# Fitting a nanobody to an ABM domain

The target is an ABM domain-containing protein from the bacterial order Hyphomicrobiales, and the sequence used here may be just one domain of it. The site spans helices and strands, with a cluster of hydrophobic side chains and a few polar and charged neighbours.

Target sequence: MQSKVIELVSFSLKPSADPGAFLSDNAAVEAFCRGQEGFVSRRLSRDDNGGWVDCVEWESMEAAQAAAKAIGKAEGVGPWLAAIDMDGLAMRHLTVQAAL

The binder is a 125-residue nanobody that starts as: QVQLVETGGGLVQAGGSLRLSCAASGRSLSTYVVAWFRQAPGTEREFVALINPFDLTKYADSVKGRFVISRDNDKNMAYLQMNSLKSEDTAIYYCGATNRGSGRSRTSEDAYEYWGQGTQVTVSS

The two are predicted to dock like this:
């Protein structure tokens, strides 16, 4: 069995970005994820200080890496990505060690 | 801990092409921002190009349309294809990598925590 992978992306939005529009644009990312081989689940969350975390579960490291490479060219995702302050963006891929 | 090694530098005629490679070991670069910087004698390192984990790229104005950054995560490599080279492209080229959000511009060398030793590119007129 391949180990499942958590993709954890932390970021803030550009000062000019509207969080409501960002959440509306998120529909394109949902469609992208549902179309990706190995997608399991996703939770997009934010804190009280403008920090965001996108937490995605993949069936394998290969699936996680393929999706990360593909999303920048995905139809309709451009506005969602453009709202992100890329200077603060950090990504981790974490191999699941235990799950309920 | 990431170790980076640049290769592919050399002497080339103006108008020519070179491809630089950055080989990583220790950890996969798939979640890293990888950038190329260059340093001419008597100057600080200047930003050339970057590629982020989503394969989104950014270029210095001086190289747009001539240079292409890419990566191959399976080989743990990043590349800089340099076309239409000019004498002002002569420099030591460094690859840098980071996977942290530092709050610093990713076009600043201060944003990067790992560096290679550099490879010399010399463009003759």
């Amino acid at each position: 069995m391949q180990s499942k992978v958590i993709e954890l992306v932390s970021f803030s939005l550009k000062p000019s970005a509207d969080p409501g529009a960002f959440l509306s644009d998120n529909a394109a990312v949902e469609a992208f994820c549902r179309g990706q081989e190995g997608f399991v689940s996703r939770r997009l969350s934010r804190d009280d200080n403008g920090g965001w975390v996108d937490c995605v579960e993949w069936e394998s490291m290969e699936a996680a890496q393929a999706a990360a490479k593909a999303i920048g060219k995905a139809e309709g995702v451009g506005p969602w990505l453009a709202a992100i302050d890329m200077d603060g963006l950090a990504m981790r891929h974490l191999t699941v060690q235990a799950a309920l | 801990q990431v170790q980076l090694v640049e290769t592919g530098g050399g002497l080339v005629q103006a108008g020519g092409s070179l491809r630089l490679s950055c080989a990583a070991s220790g950890r996969s670069l798939s979640t890293y921002v990888v950038a190329w910087f260059r340093q001419a004698p008597g100057t600080e390192r200047e930003f050339v190009a970057l590629i982020n984990p989503f394969d989104l790229t950014k270029y210095a104005d001086s190289v747009k349309g001539r240079f292409v950054i890419s990566r191959d995560n399976d080989k743990n490599m990043a590349y800089l294809q340099m076309n239409s080279l000019k004498s002002e492209d002569t420099a030591i080229y460094y690859c840098g990598a980071t996977n942290r959000g530092s709050g610093r511009s990713r076009t600043s060398e201060d944003a990067y925590e790992y560096w290679g030793q550099g490879t010399q590119v010399t463009v003759s007129s």

Residues are numbered sequentially along each chain, without an antibody numbering scheme. All structures here are computed, so every effect on binding is a prediction too.

At the start, the binder's CDR1 loop places S30 against target Q65, and T31 against target M91, R92 and H93. In CDR2, P53, D55 and L56 touch target M91, K69 and G72 respectively, while F54 sits among hydrophobic residues. In CDR3, R106 hydrogen-bonds to the target backbone at M86, D87 and L89. Each mutant is made from, and compared with, the best design so far, called the template.

## CDR3 and the target backbone

The first mutant combines N99V, G103R and R106I, and it comes out behind in the prediction. Binder I106 keeps a main-chain hydrogen bond to target D87, but its hydrocarbon side chain cannot replace arginine's bonds to the target backbone. Positions 99 and 103 make little or no contact before or after, so the lost bonds are the likeliest cause.

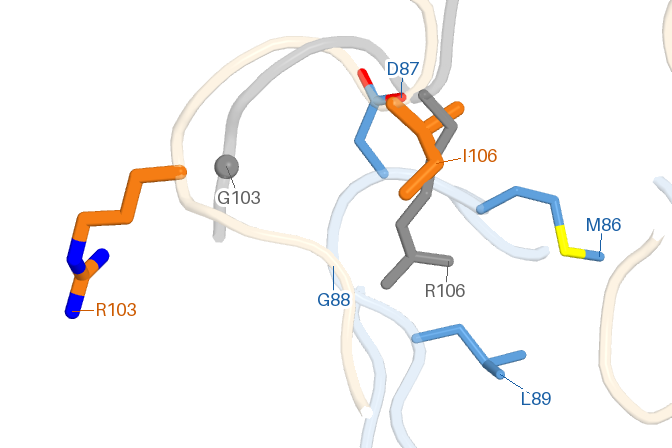
R106I and G103R near target M86, D87, G88 and L89, with old side chains in gray, new ones in orange and target residues in blue. Dashes in these pictures mark polar contacts in a single prediction; the text goes by what most predictions agree on, which may be fewer bonds.

With S102L alone, the modelled interface deteriorates sharply. The serine only grazes target D87, whereas the leucine rests against target F11 and G88 and makes a main-chain hydrogen bond with G88. Meanwhile, binder R106 loses its bond to target M86, which suggests that accommodating the leucine disturbs a more valuable contact.

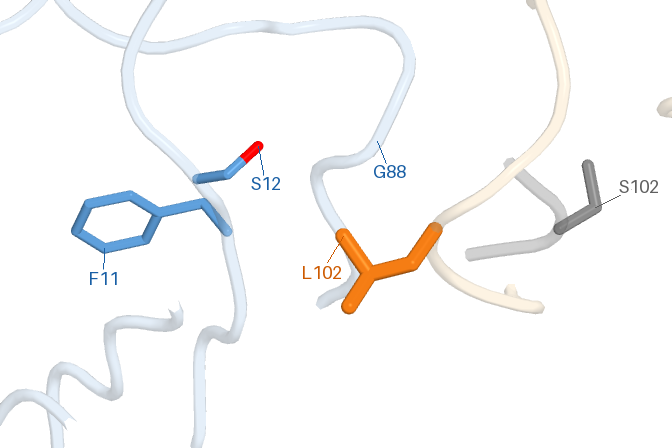
S102L near target F11, S12 and G88, with the old binder laid onto the new pose.

## CDR1 and CDR2 along the helix

D55Y, in CDR2, improves the modelled interface and becomes the template. Both side chains lie against target K69. Aspartate might seem the natural partner for lysine, but an aromatic ring can cover the lysine's long hydrocarbon stem, which may matter more here. The neighbours adjust too: binder L56 gains target M86, and binder F54 gives up target L81.

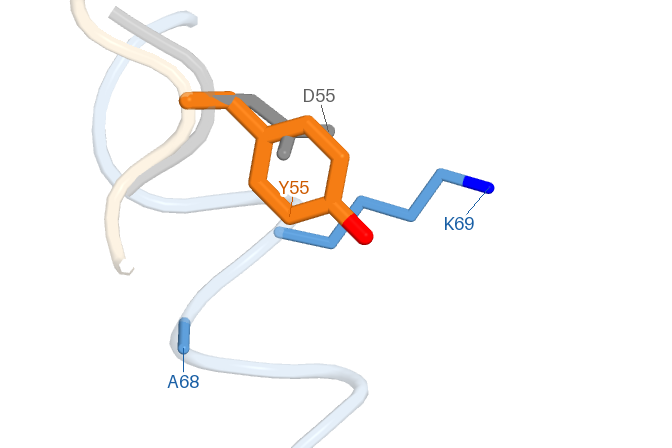
D55Y beside target A68 and K69.

Pairing S30W with S105R puts the design behind in the prediction. Binder W30 spreads over target M61, A64, Q65, A68 and H93, but lacks serine's hydrogen bond to Q65. Binder T31 also loses target R92 and H93, and binder F54 loses target V9. Since position 105 stays peripheral, crowding by the tryptophan is a plausible explanation.

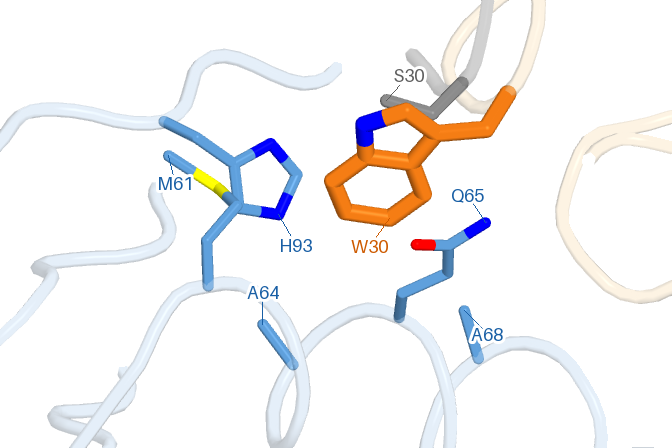
S30W with target M61, A64, Q65, A68 and H93.

T31F, Y55D and L56M together come out far behind in the prediction. In the template, these positions cover target M91 to H93, K69, and L81 with M86, respectively. The mutant cannot be placed reliably, so its contacts are unknown. Undoing the tyrosine probably hurts, but the other mutations may contribute.

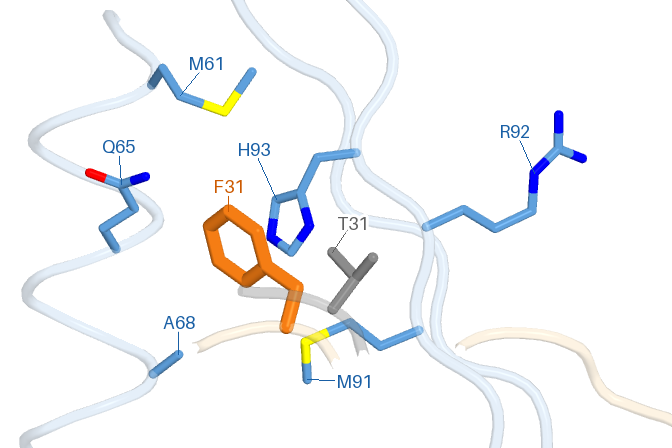
T31F with target M61, Q65, A68, M91, R92 and H93.

Changing the same positions by T31N, Y55N and L56W makes the modelled interface deteriorate severely. Again there is no trustworthy pose to interpret. Asparagine offers less nonpolar surface than threonine or tyrosine, and tryptophan needs more room than leucine, but no single change can be blamed.

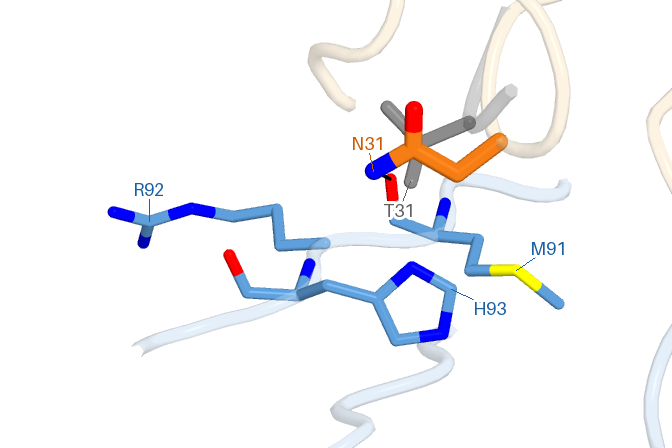
T31N beside target M91, R92 and H93.

## Around target M86 and D87

A mutant carrying L50F, L56R and R104M falls far behind in the prediction. Binder R56 keeps target M86 but loses L81, bringing a charge to a greasy spot, while position 104 remains marginal. Target D87 gains a contact with binder F50 and a hydrogen bond from binder S105, yet binder R106 loses its bonds to the backbone of target M86 and D87. That appears to be a poor exchange.

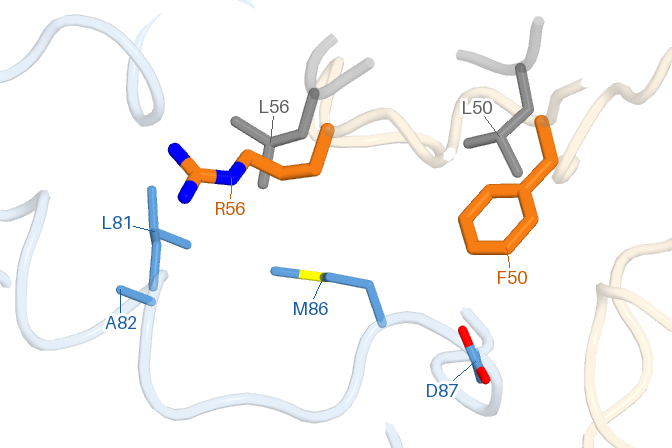
L56R and L50F with target L81, A82, M86 and D87.

The modelled interface also deteriorates greatly with Y55D, R104K and R106L. Like isoleucine earlier, binder L106 stays against target D87 but cannot make arginine's side-chain hydrogen bonds. Binder L56 loses target M86, a contact that arrived with the tyrosine, and position 104 still only skims D87. The changes at 55 and 106 probably both cost something.

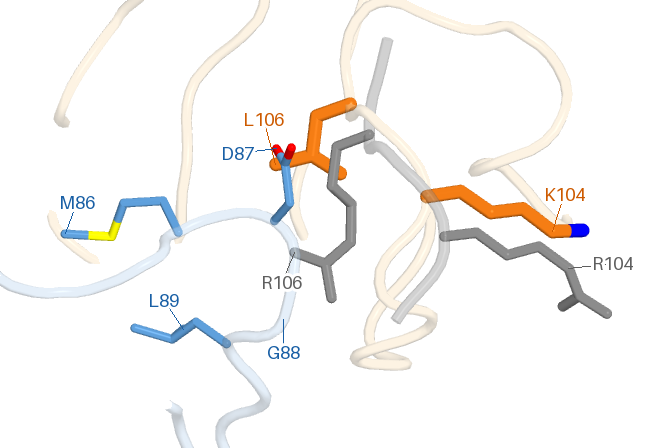
R106L and R104K near target M86, D87, G88 and L89.

L56V on its own comes out behind in the prediction. The binder's leucine spans target L81 and M86, whereas valine reaches only M86. Both side chains are hydrophobic, so the difference seems to be one of length and shape.

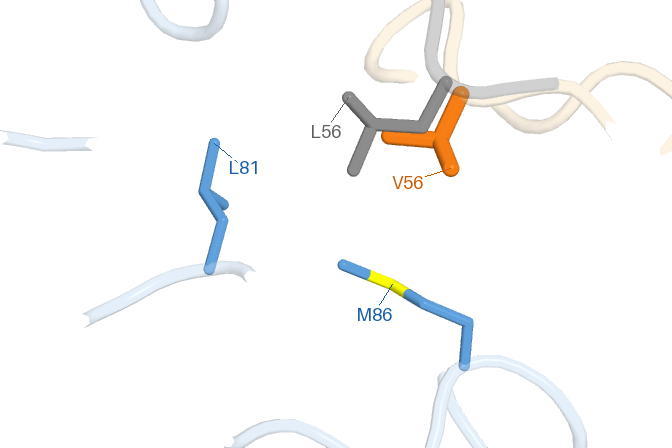
L56V beside target L81 and M86.

When L56V is joined by Y55G and R104K, the modelled interface deteriorates drastically. No dependable pose emerges to show why. Valine is already unfavourable alone, and glycine removes the ring that lies on target K69, perhaps loosening CDR2 as well.

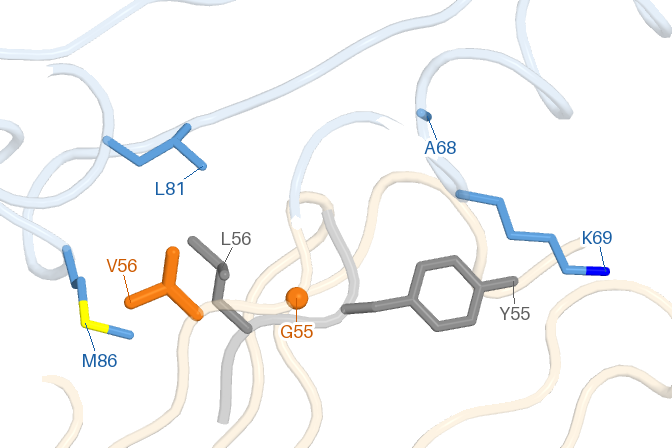
L56V and Y55G with target A68, K69, L81 and M86.

## CDR2, the hydrophobic cluster and the strand

Y55R, N99Y and S105Y leave the design far behind in the prediction. Its placement is too uncertain for contacts to be read. Arginine could be repelled by target K69, and the tyrosines add bulk where small residues only brush target A90 and D87, but both explanations are conjecture.

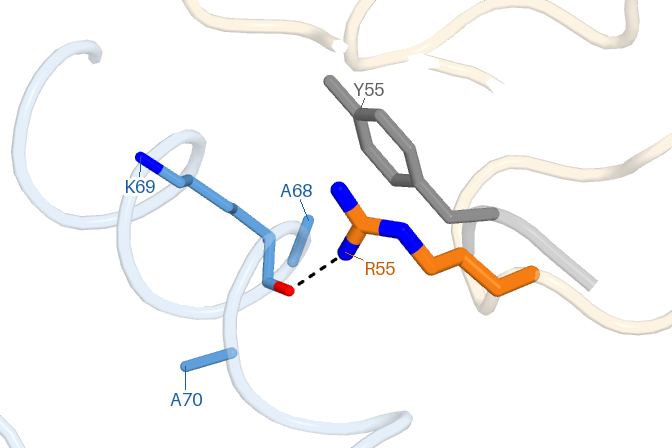
Y55R near target A68, K69 and A70.

F54W with S102T comes out ahead in the prediction, and both mutations enter the template. Binder W54 keeps phenylalanine's contacts with target V9, A68, I71, L89 and M91, and extends to W80, L81, I84 and M86. Binder T102 hardly meets the target, and binder S30 no longer nestles against target Q65. Fuller coverage of the hydrophobic cluster by the larger ring is the likely benefit, although F54W is not tested alone.

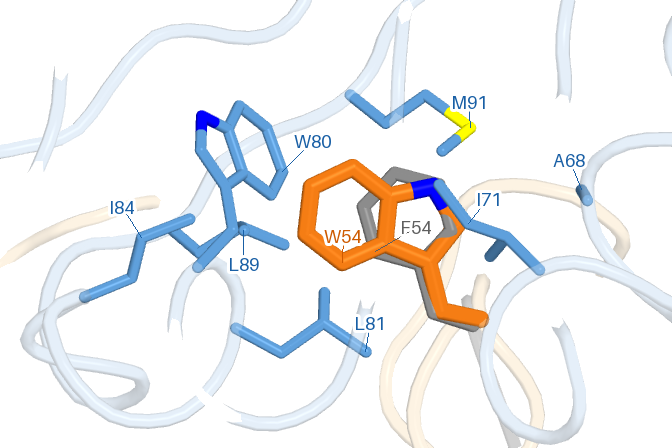
F54W among target A68, I71, W80, L81, I84, L89 and M91.

With T31S and N99S, the modelled interface deteriorates. Lacking threonine's methyl group, binder S31 holds on to target M91 but loses R92 and H93. Position 99 stays at the fringe, and binder S30 regains its hydrogen bond and packing with target Q65. The loss along the strand appears to outweigh that recovery.

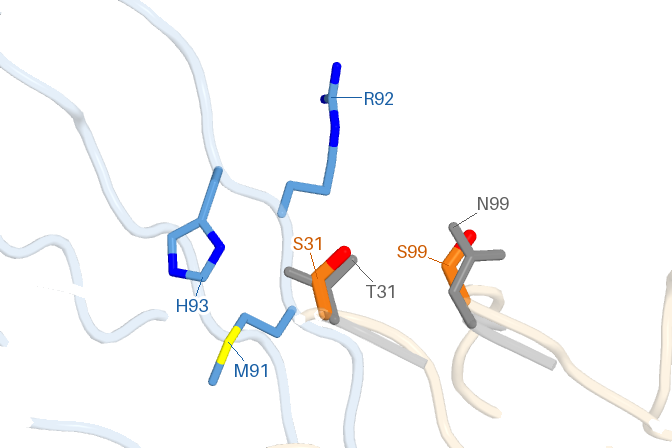
T31S and N99S with target M91, R92 and H93.

The combination of P53V, K58R and G101P improves the modelled interface, and all three are carried forward. Binder V53 touches target M91, as proline does. Binder R58 forms a salt bridge with target D87, where lysine has no lasting contact, and binder P101 settles against target G88, which glycine only brushes. The charge pair and a stiffer CDR3 could each help, but their effects cannot be separated.

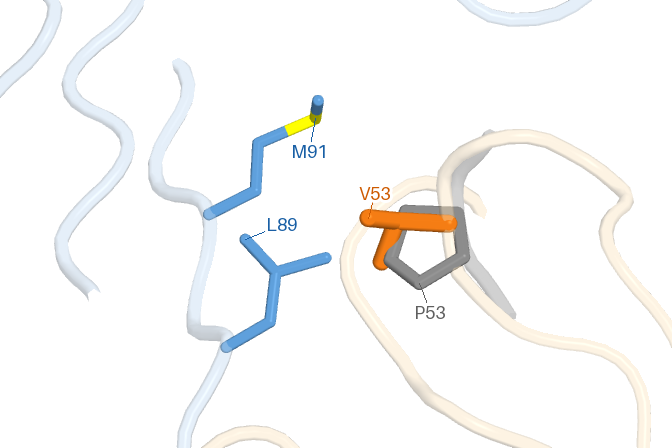
P53V beside target L89 and M91.

V53M plus R100Y comes out about level in the prediction, so the template stays. Binder M53 reaches beyond target M91 to L89 and A90, while position 100 makes no steady contact with either side chain. The wider coverage brings no evident gain.

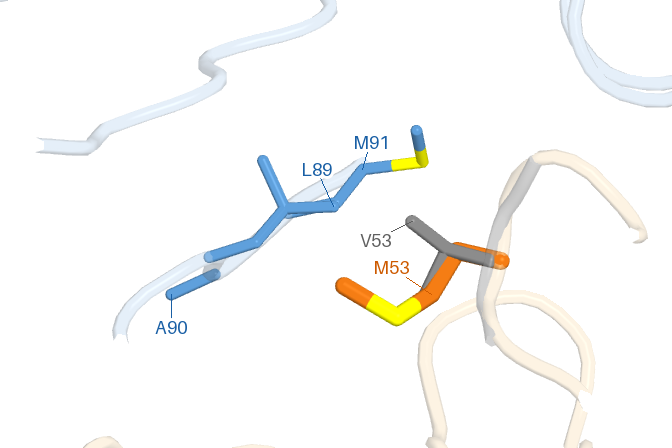
V53M with target L89, A90 and M91.

## The surface from target D87 to A90

P101V leaves the modelled interface essentially unchanged and is not adopted. Valine lies against target G88 just as proline does. This suggests that a compact nonpolar side chain is enough here, without the rigidity of proline's ring.

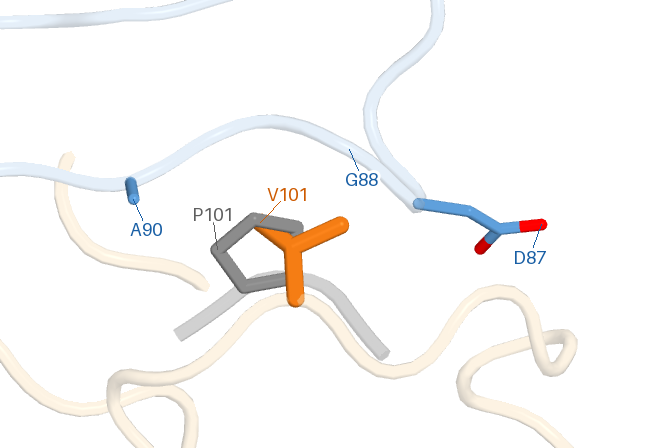
P101V near target D87, G88 and A90.

Together, S28G, R58S and S105D come out behind in the prediction. Binder S58 cannot keep the salt bridge to target D87, and binder D105 puts a negative charge near that same aspartate, so both may spoil the electrostatics. Position 28 has no regular target partner, and binder P101 shifts from target G88 to A90.

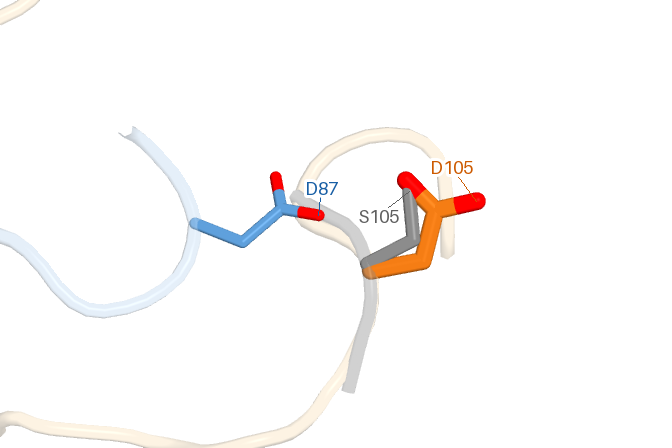
S105D beside target D87.

With L56F, R58H and R106G, the modelled interface deteriorates steeply. Binder F56 adds target G72 and L81 to its contact with M86. However, binder H58 loses the salt bridge to target D87, and binder G106 loses all of arginine's hydrogen bonds to the target. Removing both arginines probably overwhelms anything the ring adds.

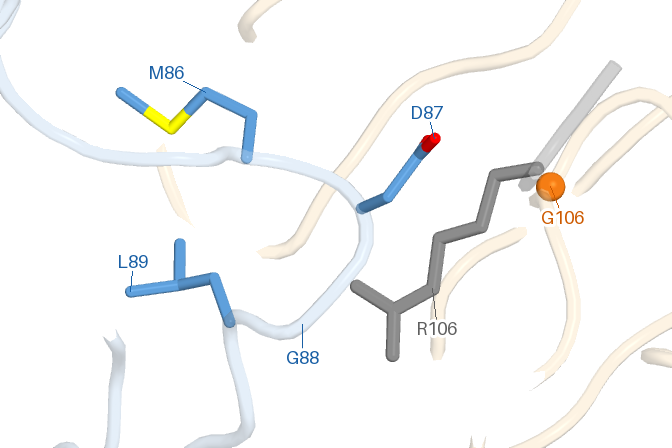
R106G with target M86, D87, G88 and L89.

N99Q roughly ties with the template in the prediction, and asparagine stays. The longer amide comes within reach of target M91 as well as A90, but only faintly, consistent with a position on the edge of the interface.

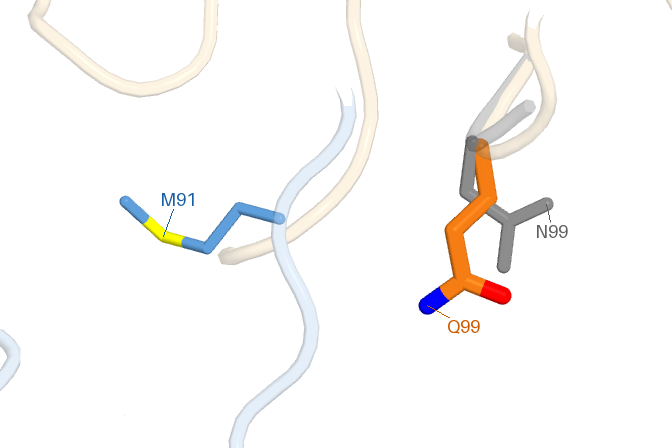
N99Q near target M91.

## The whole interface

The best design carries P53V, F54W, D55Y, K58R, G101P and S102T. It comes out far ahead of the starting nanobody in the prediction, and its interface is modelled with confidence.

Final sequence: QVQLVETGGGLVQAGGSLRLSCAASGRSLSTYVVAWFRQAPGTEREFVALINVWYLTRYADSVKGRFVISRDNDKNMAYLQMNSLKSEDTAIYYCGATNRPTGRSRTSEDAYEYWGQGTQVTVSS

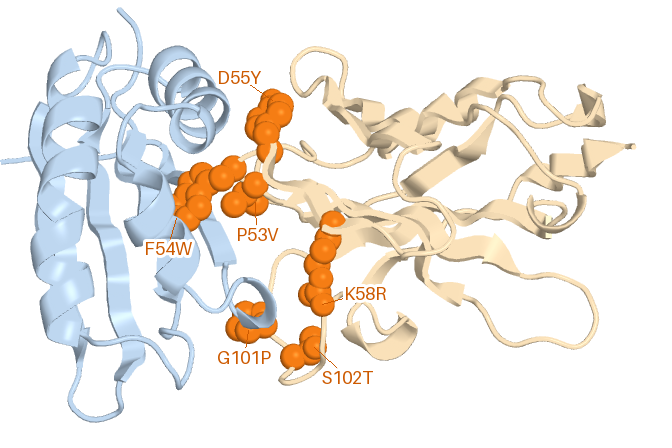
The final complex, with the target in pale blue, the binder in pale orange and side chains that differ from the start as orange spheres.

The predictions favour a binder that covers the target's hydrophobic cluster with CDR2. That means a large aromatic residue at binder position 54, tyrosine at 55 to lie along target K69, and leucine rather than the shorter valine at 56, next to target M86. In CDR1, they favour a small polar residue at 30 and threonine at 31, against the target strand from M91 to H93.

Around target D87, the preferred partners are arginines: binder R58 for the salt bridge and binder R106 for hydrogen bonds to the backbone. As with positions 30, 31 and 54, that preference is inferred from mutants with several changes. There is more latitude at binder position 53 (valine or methionine), 99 (asparagine or glutamine) and 101 (proline or valine).

The models argue against removing those arginines or placing an acidic side chain near target D87. They also disfavour leucine at binder position 102 and probably tryptophan at 30, where a bulkier residue touches more of the target while established contacts elsewhere are lost.